How does an antibody hold a surface that is greasy in the middle and charged at the edges? This site on Alba, a DNA/RNA-binding protein from Methanococcus maripaludis, sets hydrophobic helical side chains between a lysine and an arginine. A binder has to cover the nonpolar surface while accommodating the polar groups around it.

The target sequence is: MDNIVYVGNKGVMNYVLAVITQFNSENAQEVIVKARGKAISRAVDVEEMVTKRFMPEVKIKEINLGTDHIQGEDGKSINVSTIEIILFK

The starting antibody Fv is: VH: EVTLKESGPALVKPTQTLTLTCTFSGFSSSDLITIVGWIRQPPGKALEWLANIFAEDFKEYNPSLKNRLTISKDTSKNQVVLTMTNMDPVDTATYYCARVVLLRIVVWGQGTMVTVSS VL: DIQMTQSPSSLSASVGDRVTITCLASEDLDKDVAWYQQKPGKAPKLLIYAASKLQSGVPSRFSGSGSGTDYTLTISSLQPEDFATYYCQQLFDSPLTFGGGTKVEIK

Computed backbone of the complex, before any changes:
């Protein structure tokens, strides 16, 4: 499964267009939108724009929530919320 | 072939509202989003991005001009309209509409020169 | 807003010269950079997108490179039709700002 869009700090339309390209130009049947931390809100925005506005035929298959344990700059573990949104058509 | 052409007044007085129309053809009815953008260039100066319209209910504006700009789309006429309020002589520029793909500008219109003076 | 500092603002060169133009971004753009060519009195034309990808129909003497905040347009052997003004544009986040331009003139 190589159809993953990692949502980071770019403007939301960068990620929306990446998802649309996967479905239309790459003929993907599923696209996974992943984010963590404050990028989770943007991942939900990406998804809603795809499913409600630009490609109404695309639906949410599954939403997975989780926690990553990553090492901060001081060497201490910090917890970061994660989301994985699986879109399909 | 993709073409875009700007139309509107060549001369506008200060405080008036500028309305520019972009008429385009050759856009595919494919699954890709049809995105039209507006860019301006004052004489002898750099390019300035103004707005993109992705859908009639989704638009992005340059925040420095956001209170003055309105962009709308008429798909029945293959037209996009840009309105800019409270024109000032510093807004004198060539205004371009353009086809945007994956946010980059792939086809530019020829441009229309708008002069703002008394 | 992401600032794009383009340098030099102008340069003079001869046909056959290698020309290098740079854009420095105020933050990491993850290669979301396009380059445009504009001849006097004409609309700009797309040359390079995604920092290094050549637009269809653009001669191979044009190339782009860079990552992070530093991006470069190179013309490997300058031709008479290449005397123009060149602009970078960041596509990372709105507003989609341009660099100030680099005018390439005949020496």
């Amino acid at each position: 499964m190589d159809n993953i869009v990692y949502v980071g700090n770019k403007g939301v339309m960068n990620y929306v267009l990446a998802v649309i390209t996967q479905f239309n130009s790459e003929n993907a049947q599923e696209v996974i939108v992943k984010a963590r931390g404050k990028a989770i809100s943007r991942a939900v925005d990406v998804e809603e724009m795809v499913t409600k506005r630009f490609m109404p035929e695309v639906k949410i298959k599954e939403i997975n929530l989780g926690t990553d344990h990553i090492q901060g700059e001081d060497g201490k573990s910090i917890n970061v919320s994660t989301i994985e949104i699986i879109l399909f058509k | 072939e993709v073409t875009l052409k700007e139309s509107g007044p060549a001369l506008v007085k200060p405080t008036q509202t500028l309305t520019l129309t972009c008429t385009f053809s050759g856009f595919s009815s494919s699954d890709l989003i049809t995105i039209v953008g507006w860019i301006r260039q004052p004489p002898g100066k750099a390019l300035e991005w103004l707005a993109n319209i992705f859908a009639e209910d989704f638009k992005e504006y340059n925040p420095s001009l956001k209170n003055r700009l309105t962009i709308s789309k008429d798909t029945s006429k293959n037209q996009v309209v840009l309105t800019m309020t409270n024109m000032d002589p510093v807004d004198t520029a060539t205004y371009y509409c353009a086809r945007v793909v994956l946010l980059r500008i792939v086809v530019w219109g020829q441009g229309t020169m708008v002069t703002v003076s008394s | 807003d992401i600032q794009m500092t383009q340098s030099p603002s102008s340069l003079s060169a001869s046909v056959g010269d290698r020309v290098t133009i740079t854009c420095l971004a105020s933050e990491d753009l993850d290669k979301d950079v396009a380059w445009y060519q504009q001849k006097p009195g004409k609309a700009p034309k797309l040359l390079i997108y995604a920092a290094s990808k050549l637009q269809s129909g653009v001669p191979s003497r044009f190339s782009g490179s860079g990552s992070g905040t530093d991006y470069t347009l190179t013309i490997s052997s300058l031709q008479p039709e290449d005397f123009a003004t060149y602009y970078c544009q960041q596509l990372f986040d709105s507003p989609l700002t341009f660099g100030g331009g680099t005018k390439v003139e005949i020496k």

Binder residues carry H: for the heavy chain or L: for the light chain, and target residues have no prefix. Numbering is sequential along each chain and follows no antibody scheme. All structures and binding effects here are computed rather than measured, so they may be mistaken.

At the start, the heavy chain covers the target's helical residues M13, L17, I20, M49 and F54 and reaches R53. The light chain meets the loop from N9 to G11 and the nearby N14.

Problem: What follows from changing F to Y at position H:58, in CDR-H2, and L to G at position H:102, in CDR-H3?

Solution: This step is a predicted gain, and both mutations are carried forward. H:Y58 keeps the phenylalanine's contacts with M13 and M49 and adds R53 and F54, while H:G102 gives up most of the leucine's contact with L17. Nearby, H:A55 now meets F54, and H:E56 lies against R53 and hydrogen bonds to it through the backbone. CDR-H2 seems to settle more closely, but neither mutation can take the credit alone.

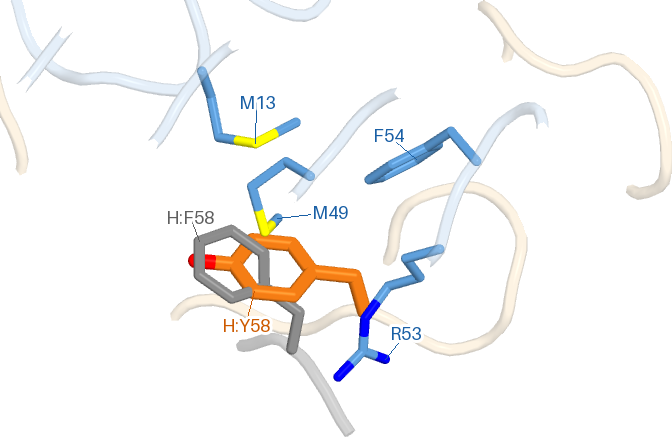
F to Y at position H:58, with the old side chain gray, the new one orange, and target residues M13, M49, R53 and F54 blue. These views use one predicted model apiece and draw its polar contacts as dashes; some don't hold up in repeat predictions, and the text doesn't count them.

Problem: How does CDR-H2 respond to F to W at position H:54 with E to G at position H:56?

Solution: The pair is predicted to impair binding relative to the best design so far, and is dropped. The larger ring adds L17 to its contacts with M13 and F54, and H:I33 also reaches L17. However, position H:56 loses its hold on R53, H:A55 leaves F54, and H:L103 leaves N14 and L17. Either mutation could be responsible.

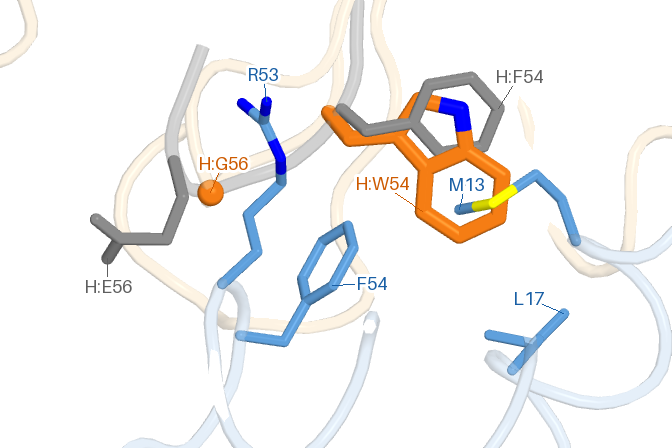
F to W at position H:54 and E to G at position H:56, with target residues M13, L17, R53 and F54.

Problem: What does F to W at position H:54 do alone?

Solution: It is predicted to be harmful and is not kept. Tryptophan and H:I33 again gain L17, and the H:D57 backbone bonds to R53. Yet H:L32 loses M55, H:I33 loses I20 and H:A55 loses F54. In these surroundings, the bigger ring may fit only by displacing its neighbours.

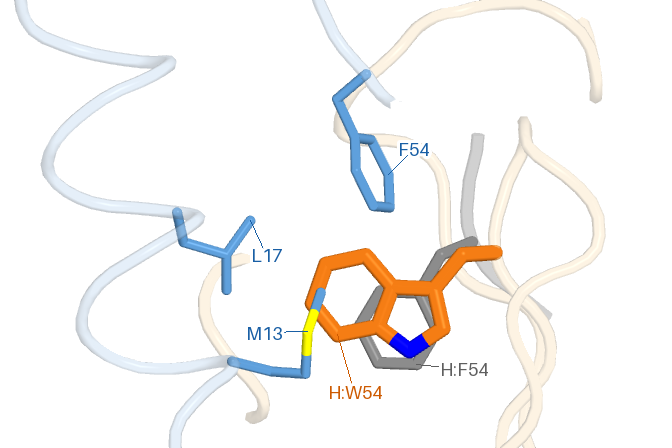
F to W at position H:54, beside target residues M13, L17 and F54.

Problem: What if F to W at position H:54 comes with I to A at position H:35, in CDR-H1?

Solution: The combination is predicted to improve binding and becomes the best design so far. H:A35 surrenders the isoleucine's contact with L17, which H:W54 and H:I33 now cover. Tryptophan retains M13 and F54, and the only loss elsewhere is H:A55 against F54. Comparison with the previous step shows that alanine helps when tryptophan is present, plausibly by making room for the indole ring.

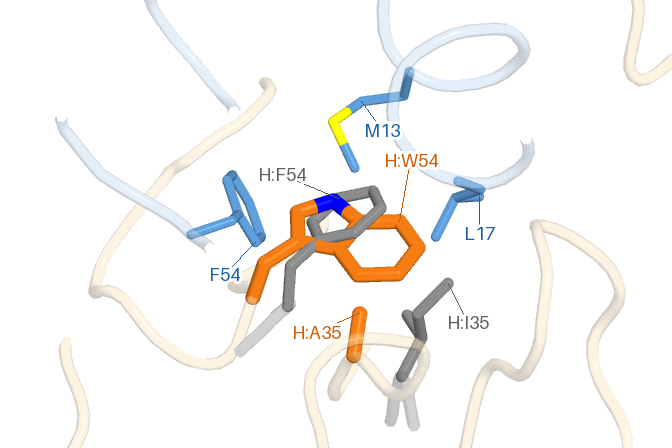
F to W at position H:54 and I to A at position H:35, with target residues M13, L17 and F54.

Problem: Does I to L at position H:33, in CDR-H1, make a difference?

Solution: Predicted binding is about the same, so isoleucine stays. Both isomers rest against L17 and I20, suggesting that this hydrophobic patch accepts either branching pattern.

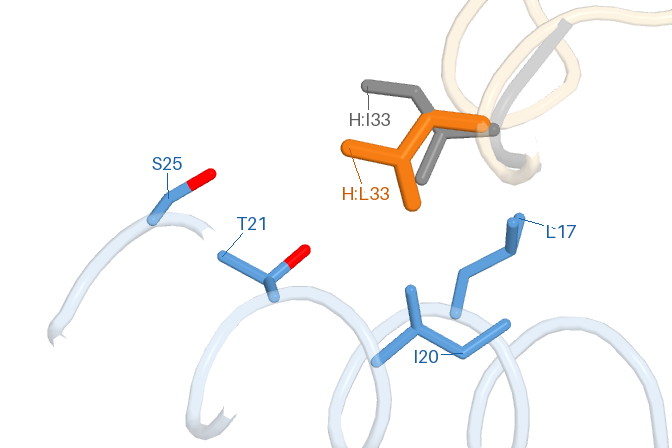
I to L at position H:33, near target residues L17, I20, T21 and S25.

Problem: What comes of Y to F at position H:58 with F to D at position L:92, in CDR-L3?

Solution: The pair is predicted to be tolerated, with no advantage, and is not adopted. H:F58 touches the same residues as tyrosine, so that packing appears not to need the hydroxyl. L:D92 loses N9 but keeps K10 and the backbone hydrogen bonds to G11 and N14, which require no aromatic ring. Elsewhere, L:D93 gains a hydrogen bond to the G11 backbone, while H:E56 loses its bond to R53.

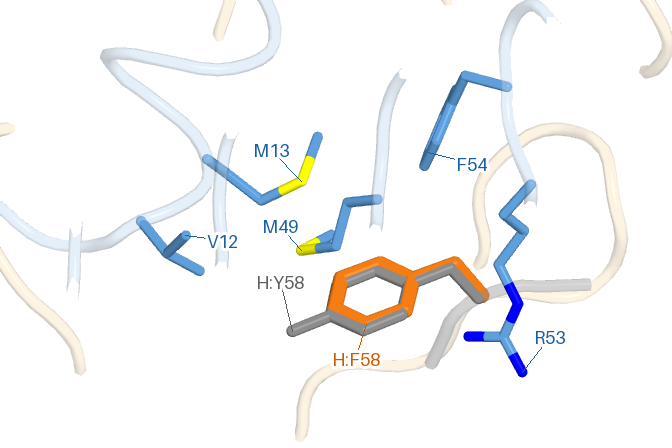
Y to F at position H:58, among target residues V12, M13, M49, R53 and F54.

Problem: What is the effect of D to H at position L:30, in CDR-L1?

Solution: The result is a large predicted loss, and aspartate stays. In the best design so far, L:D30 lies against K10 and forms a salt bridge with it. Histidine is bulkier and mostly neutral, so it probably partners the lysine poorly. The variant cannot be placed reliably on the target, leaving its new contacts unknown.

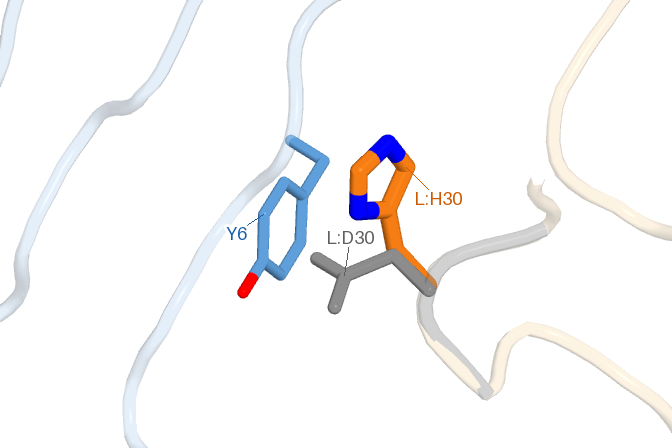
D to H at position L:30, with the old binder laid onto the new pose and target residue Y6 drawn.

Problem: How does CDR-H1 take L to G at position H:32 and I to V at position H:33?

Solution: This step is predicted to be damaging and is set aside. Leucine covers I20 and F54, whereas glycine only grazes the surface. Valine preserves the isoleucine's contacts with L17 and I20. The missing leucine is therefore the likelier cause, although the pair does not isolate it.

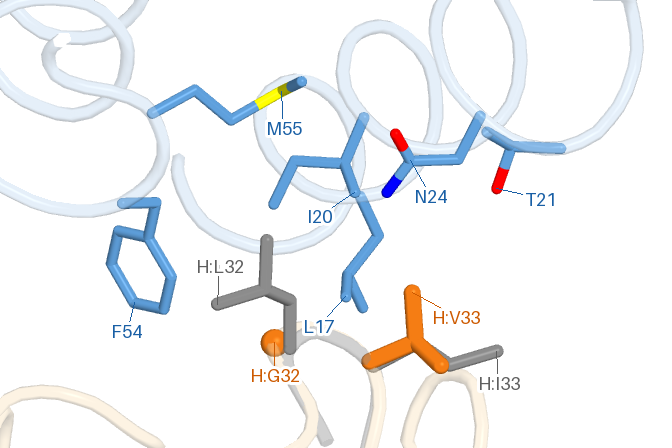
L to G at position H:32 and I to V at position H:33, with target residues including L17, I20, F54 and M55.

Problem: What happens with E to Q at position H:56 and D to Q at position L:32, in CDR-L1?

Solution: Replacing both acids is predicted to be harmless, but brings no gain and is not kept. H:Q56 maintains the packing and backbone bond with R53 and adds F54. L:Q32 still touches K10 without the salt bridge, and L:D93 comes against G11. This particular bridge appears dispensable here.

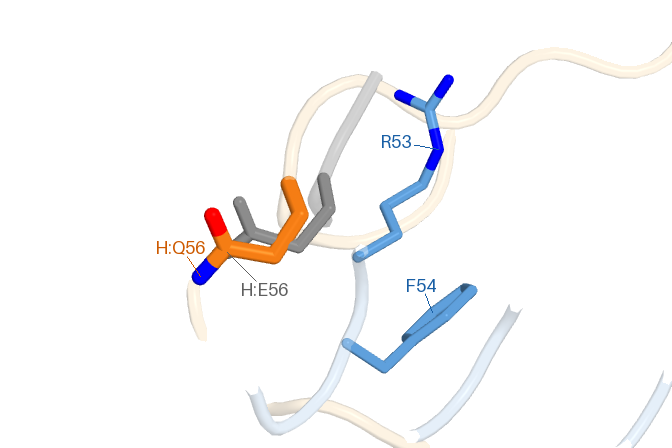
E to Q at position H:56, beside target residues R53 and F54.

Problem: Where do L to S at position H:32 and G to R at position H:102 lead?

Solution: They lead to a predicted loss, and neither is retained. Arginine reaches T21, touching it and forming a hydrogen bond that glycine lacks, and H:E56 gains F54. Serine, however, only brushes the I20 and F54 surface that leucine covers, and H:I33 loses I20. The new polar contact seemingly cannot repay the lost hydrophobic cover.

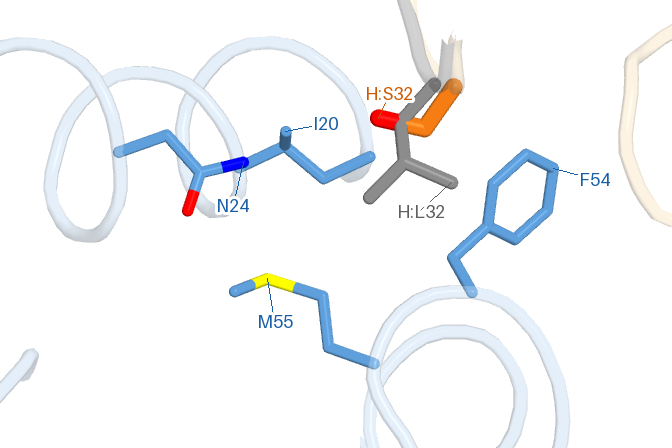
L to S at position H:32, near target residues I20, N24, F54 and M55.

Problem: What about W to V at position H:54 with E to F at position H:60, both in CDR-H2?

Solution: The pair is predicted to be severely damaging and is discarded. Beforehand, H:W54 spans M13, L17 and F54, while H:E60 hardly reaches M13. Afterwards, the modelled complex is too uncertain to read. Valine is probably too small to replace the indole, though the added phenylalanine may contribute.

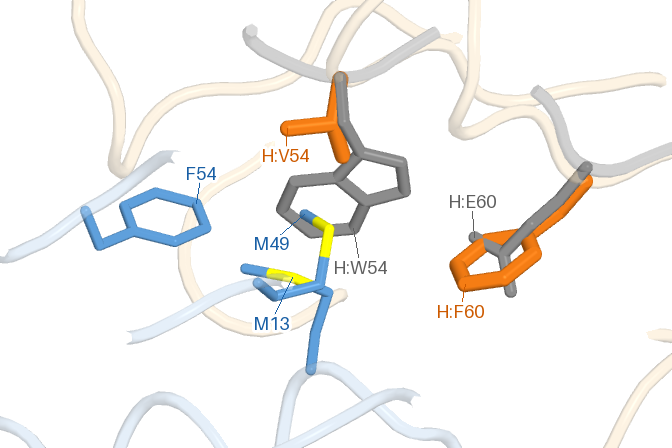
W to V at position H:54 and E to F at position H:60, with the old binder laid onto the new pose and target residues M13, M49 and F54.

Problem: How does W to L at position H:54 fare?

Solution: Leucine is predicted to impair binding, so tryptophan remains. The smaller side chain only skims M13 and L17 and no longer reaches F54. Across the interface, L:D30 loses its salt bridge to K10, while L:D32 gains a hydrogen bond to N14. Hydrophobic character alone seems insufficient at H:54 without the breadth of a ring.

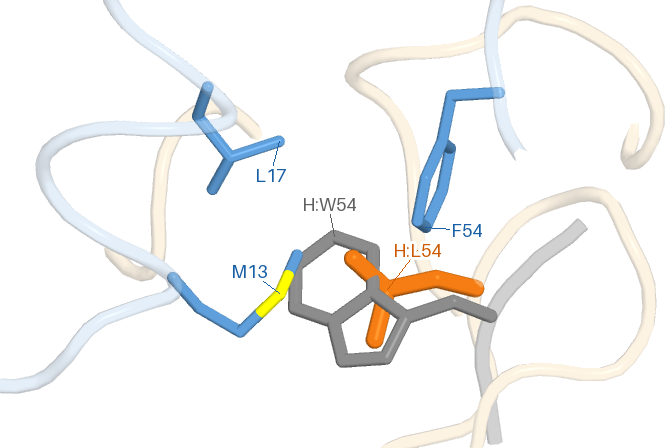
W to L at position H:54, with target residues M13, L17 and F54.

Problem: What results from W to K at position H:54 and L to M at position H:103, in CDR-H3?

Solution: A large predicted loss follows, and both are dropped. The step replaces the ring on M13, L17 and F54 along with the leucine on N14 and L17, and no dependable binding arrangement emerges. A charge in that greasy patch is likely to be costly, but methionine's share cannot be separated.

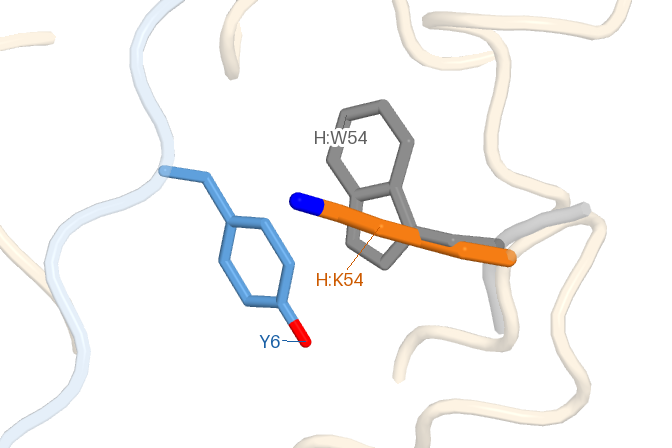
W to K at position H:54, with the old binder superimposed on the new pose and target residue Y6 shown.

Problem: How does the design respond to D to W at position L:30 and D to S at position L:93, in CDR-L3?

Solution: These mutations are predicted to be very harmful and are left behind. L:D30 pairs with K10 before the change, whereas L:D93 scarcely meets G11. The variant's placement is too doubtful to assign contacts. Together with the histidine result, this points toward L:30, through lost charge, added bulk or both.

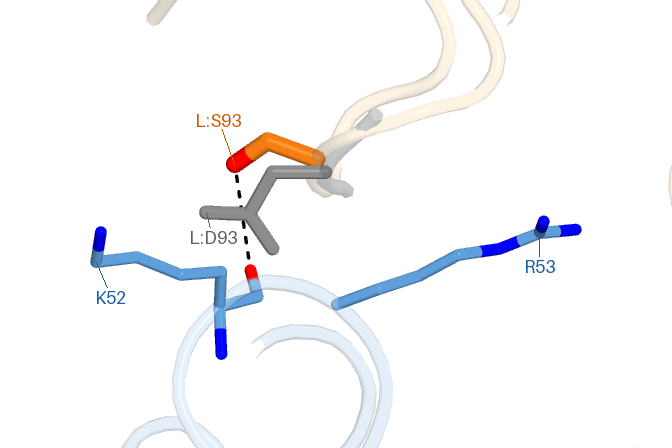
D to S at position L:93, with the old binder overlaid on the new pose and target residues K52 and R53.

Problem: What does E to G at position H:56 do by itself?

Solution: It is predicted to be slightly helpful and joins the best design so far. Glycine gives up the packing against R53 but keeps the backbone hydrogen bond, which needs no side chain. L:D32 also packs less closely on K10. These contacts do not explain the gain. The earlier loss involving this glycine comes with H:I35 beside H:W54, a pairing that fares poorly without it too.

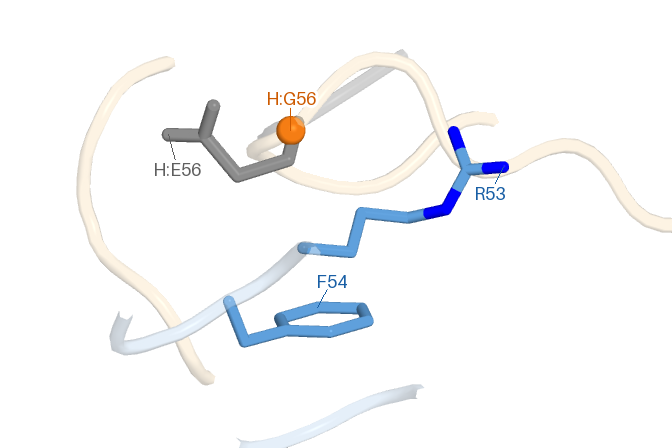
E to G at position H:56, beside target residues R53 and F54.

Problem: What happens in CDR-H3 with V to I at position H:100 and G to L at position H:102?

Solution: There is no clear predicted change, and the pair is not adopted. Neither residue at H:100 makes steady contact with the target. H:L102 regains L17 while H:I33 loses I20, which may amount to an even trade.

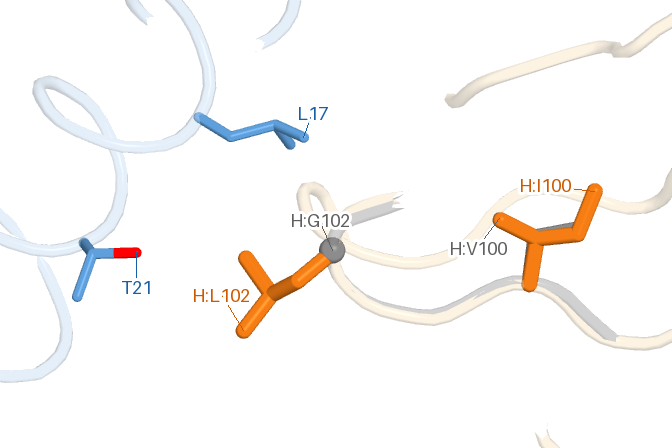
G to L at position H:102 and V to I at position H:100, with target residues L17 and T21.

Problem: What is the consequence of Y to V at position H:58?

Solution: Valine is predicted to be tolerated, without benefit, so tyrosine stays. It keeps M49, R53 and F54 but loses M13, while H:L32 leaves F54 and H:I33 leaves I20. The contacts do not show why these losses cost so little, but a ring appears optional here.

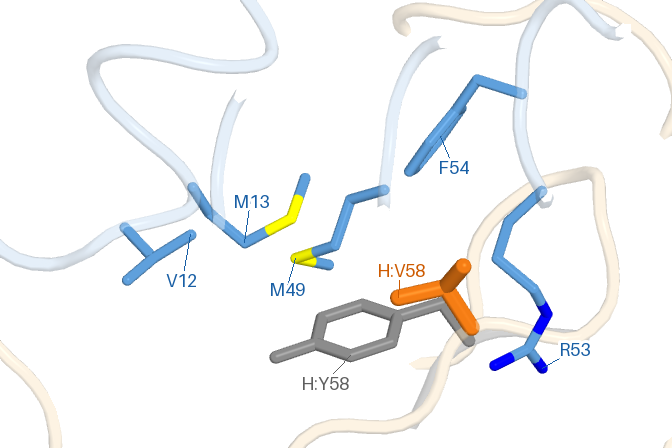
Y to V at position H:58, among target residues V12, M13, M49, R53 and F54.

The best design overall carries H:A35, H:W54, H:G56, H:Y58 and H:G102 with an unchanged light chain, a large predicted gain over the start.

Its sequence is: VH: EVTLKESGPALVKPTQTLTLTCTFSGFSSSDLITAVGWIRQPPGKALEWLANIWAGDYKEYNPSLKNRLTISKDTSKNQVVLTMTNMDPVDTATYYCARVVGLRIVVWGQGTMVTVSS VL: DIQMTQSPSSLSASVGDRVTITCLASEDLDKDVAWYQQKPGKAPKLLIYAASKLQSGVPSRFSGSGSGTDYTLTISSLQPEDFATYYCQQLFDSPLTFGGGTKVEIK

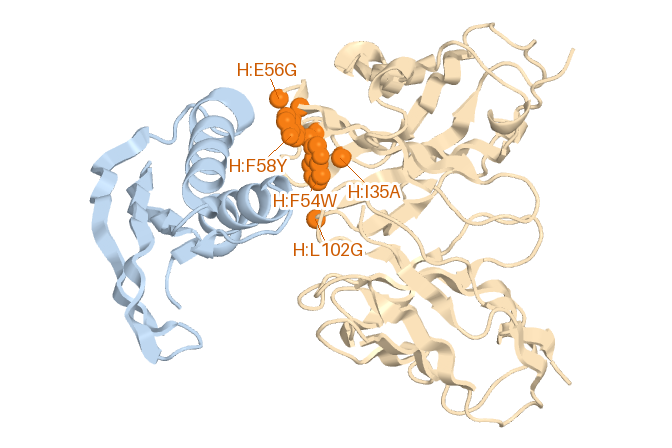
The whole final complex, with the target pale blue, the binder pale orange and side chains that differ from the start as orange spheres.

What, then, does Alba want from a binder? The predictions favor a broad aromatic ring at H:54 over M13, L17 and F54, with tryptophan preferred when the small H:A35 accompanies it. They favor aliphatic cover around that ring: leucine at H:32, isoleucine or leucine at H:33, and the retained H:L103 against N14 and L17. At the polar edge, they favor aspartate at L:30 facing K10, while the charge at L:32 seems less important.

H:56, L:91 and L:92 supply backbone hydrogen bonds, with glycine slightly preferred at H:56. H:58 accepts tyrosine, phenylalanine or valine against M49, R53 and F54. The predictions argue against an aliphatic or charged residue at H:54, tryptophan there alongside H:I35, a tiny or polar residue at H:32, and a ring in place of the acid at L:30.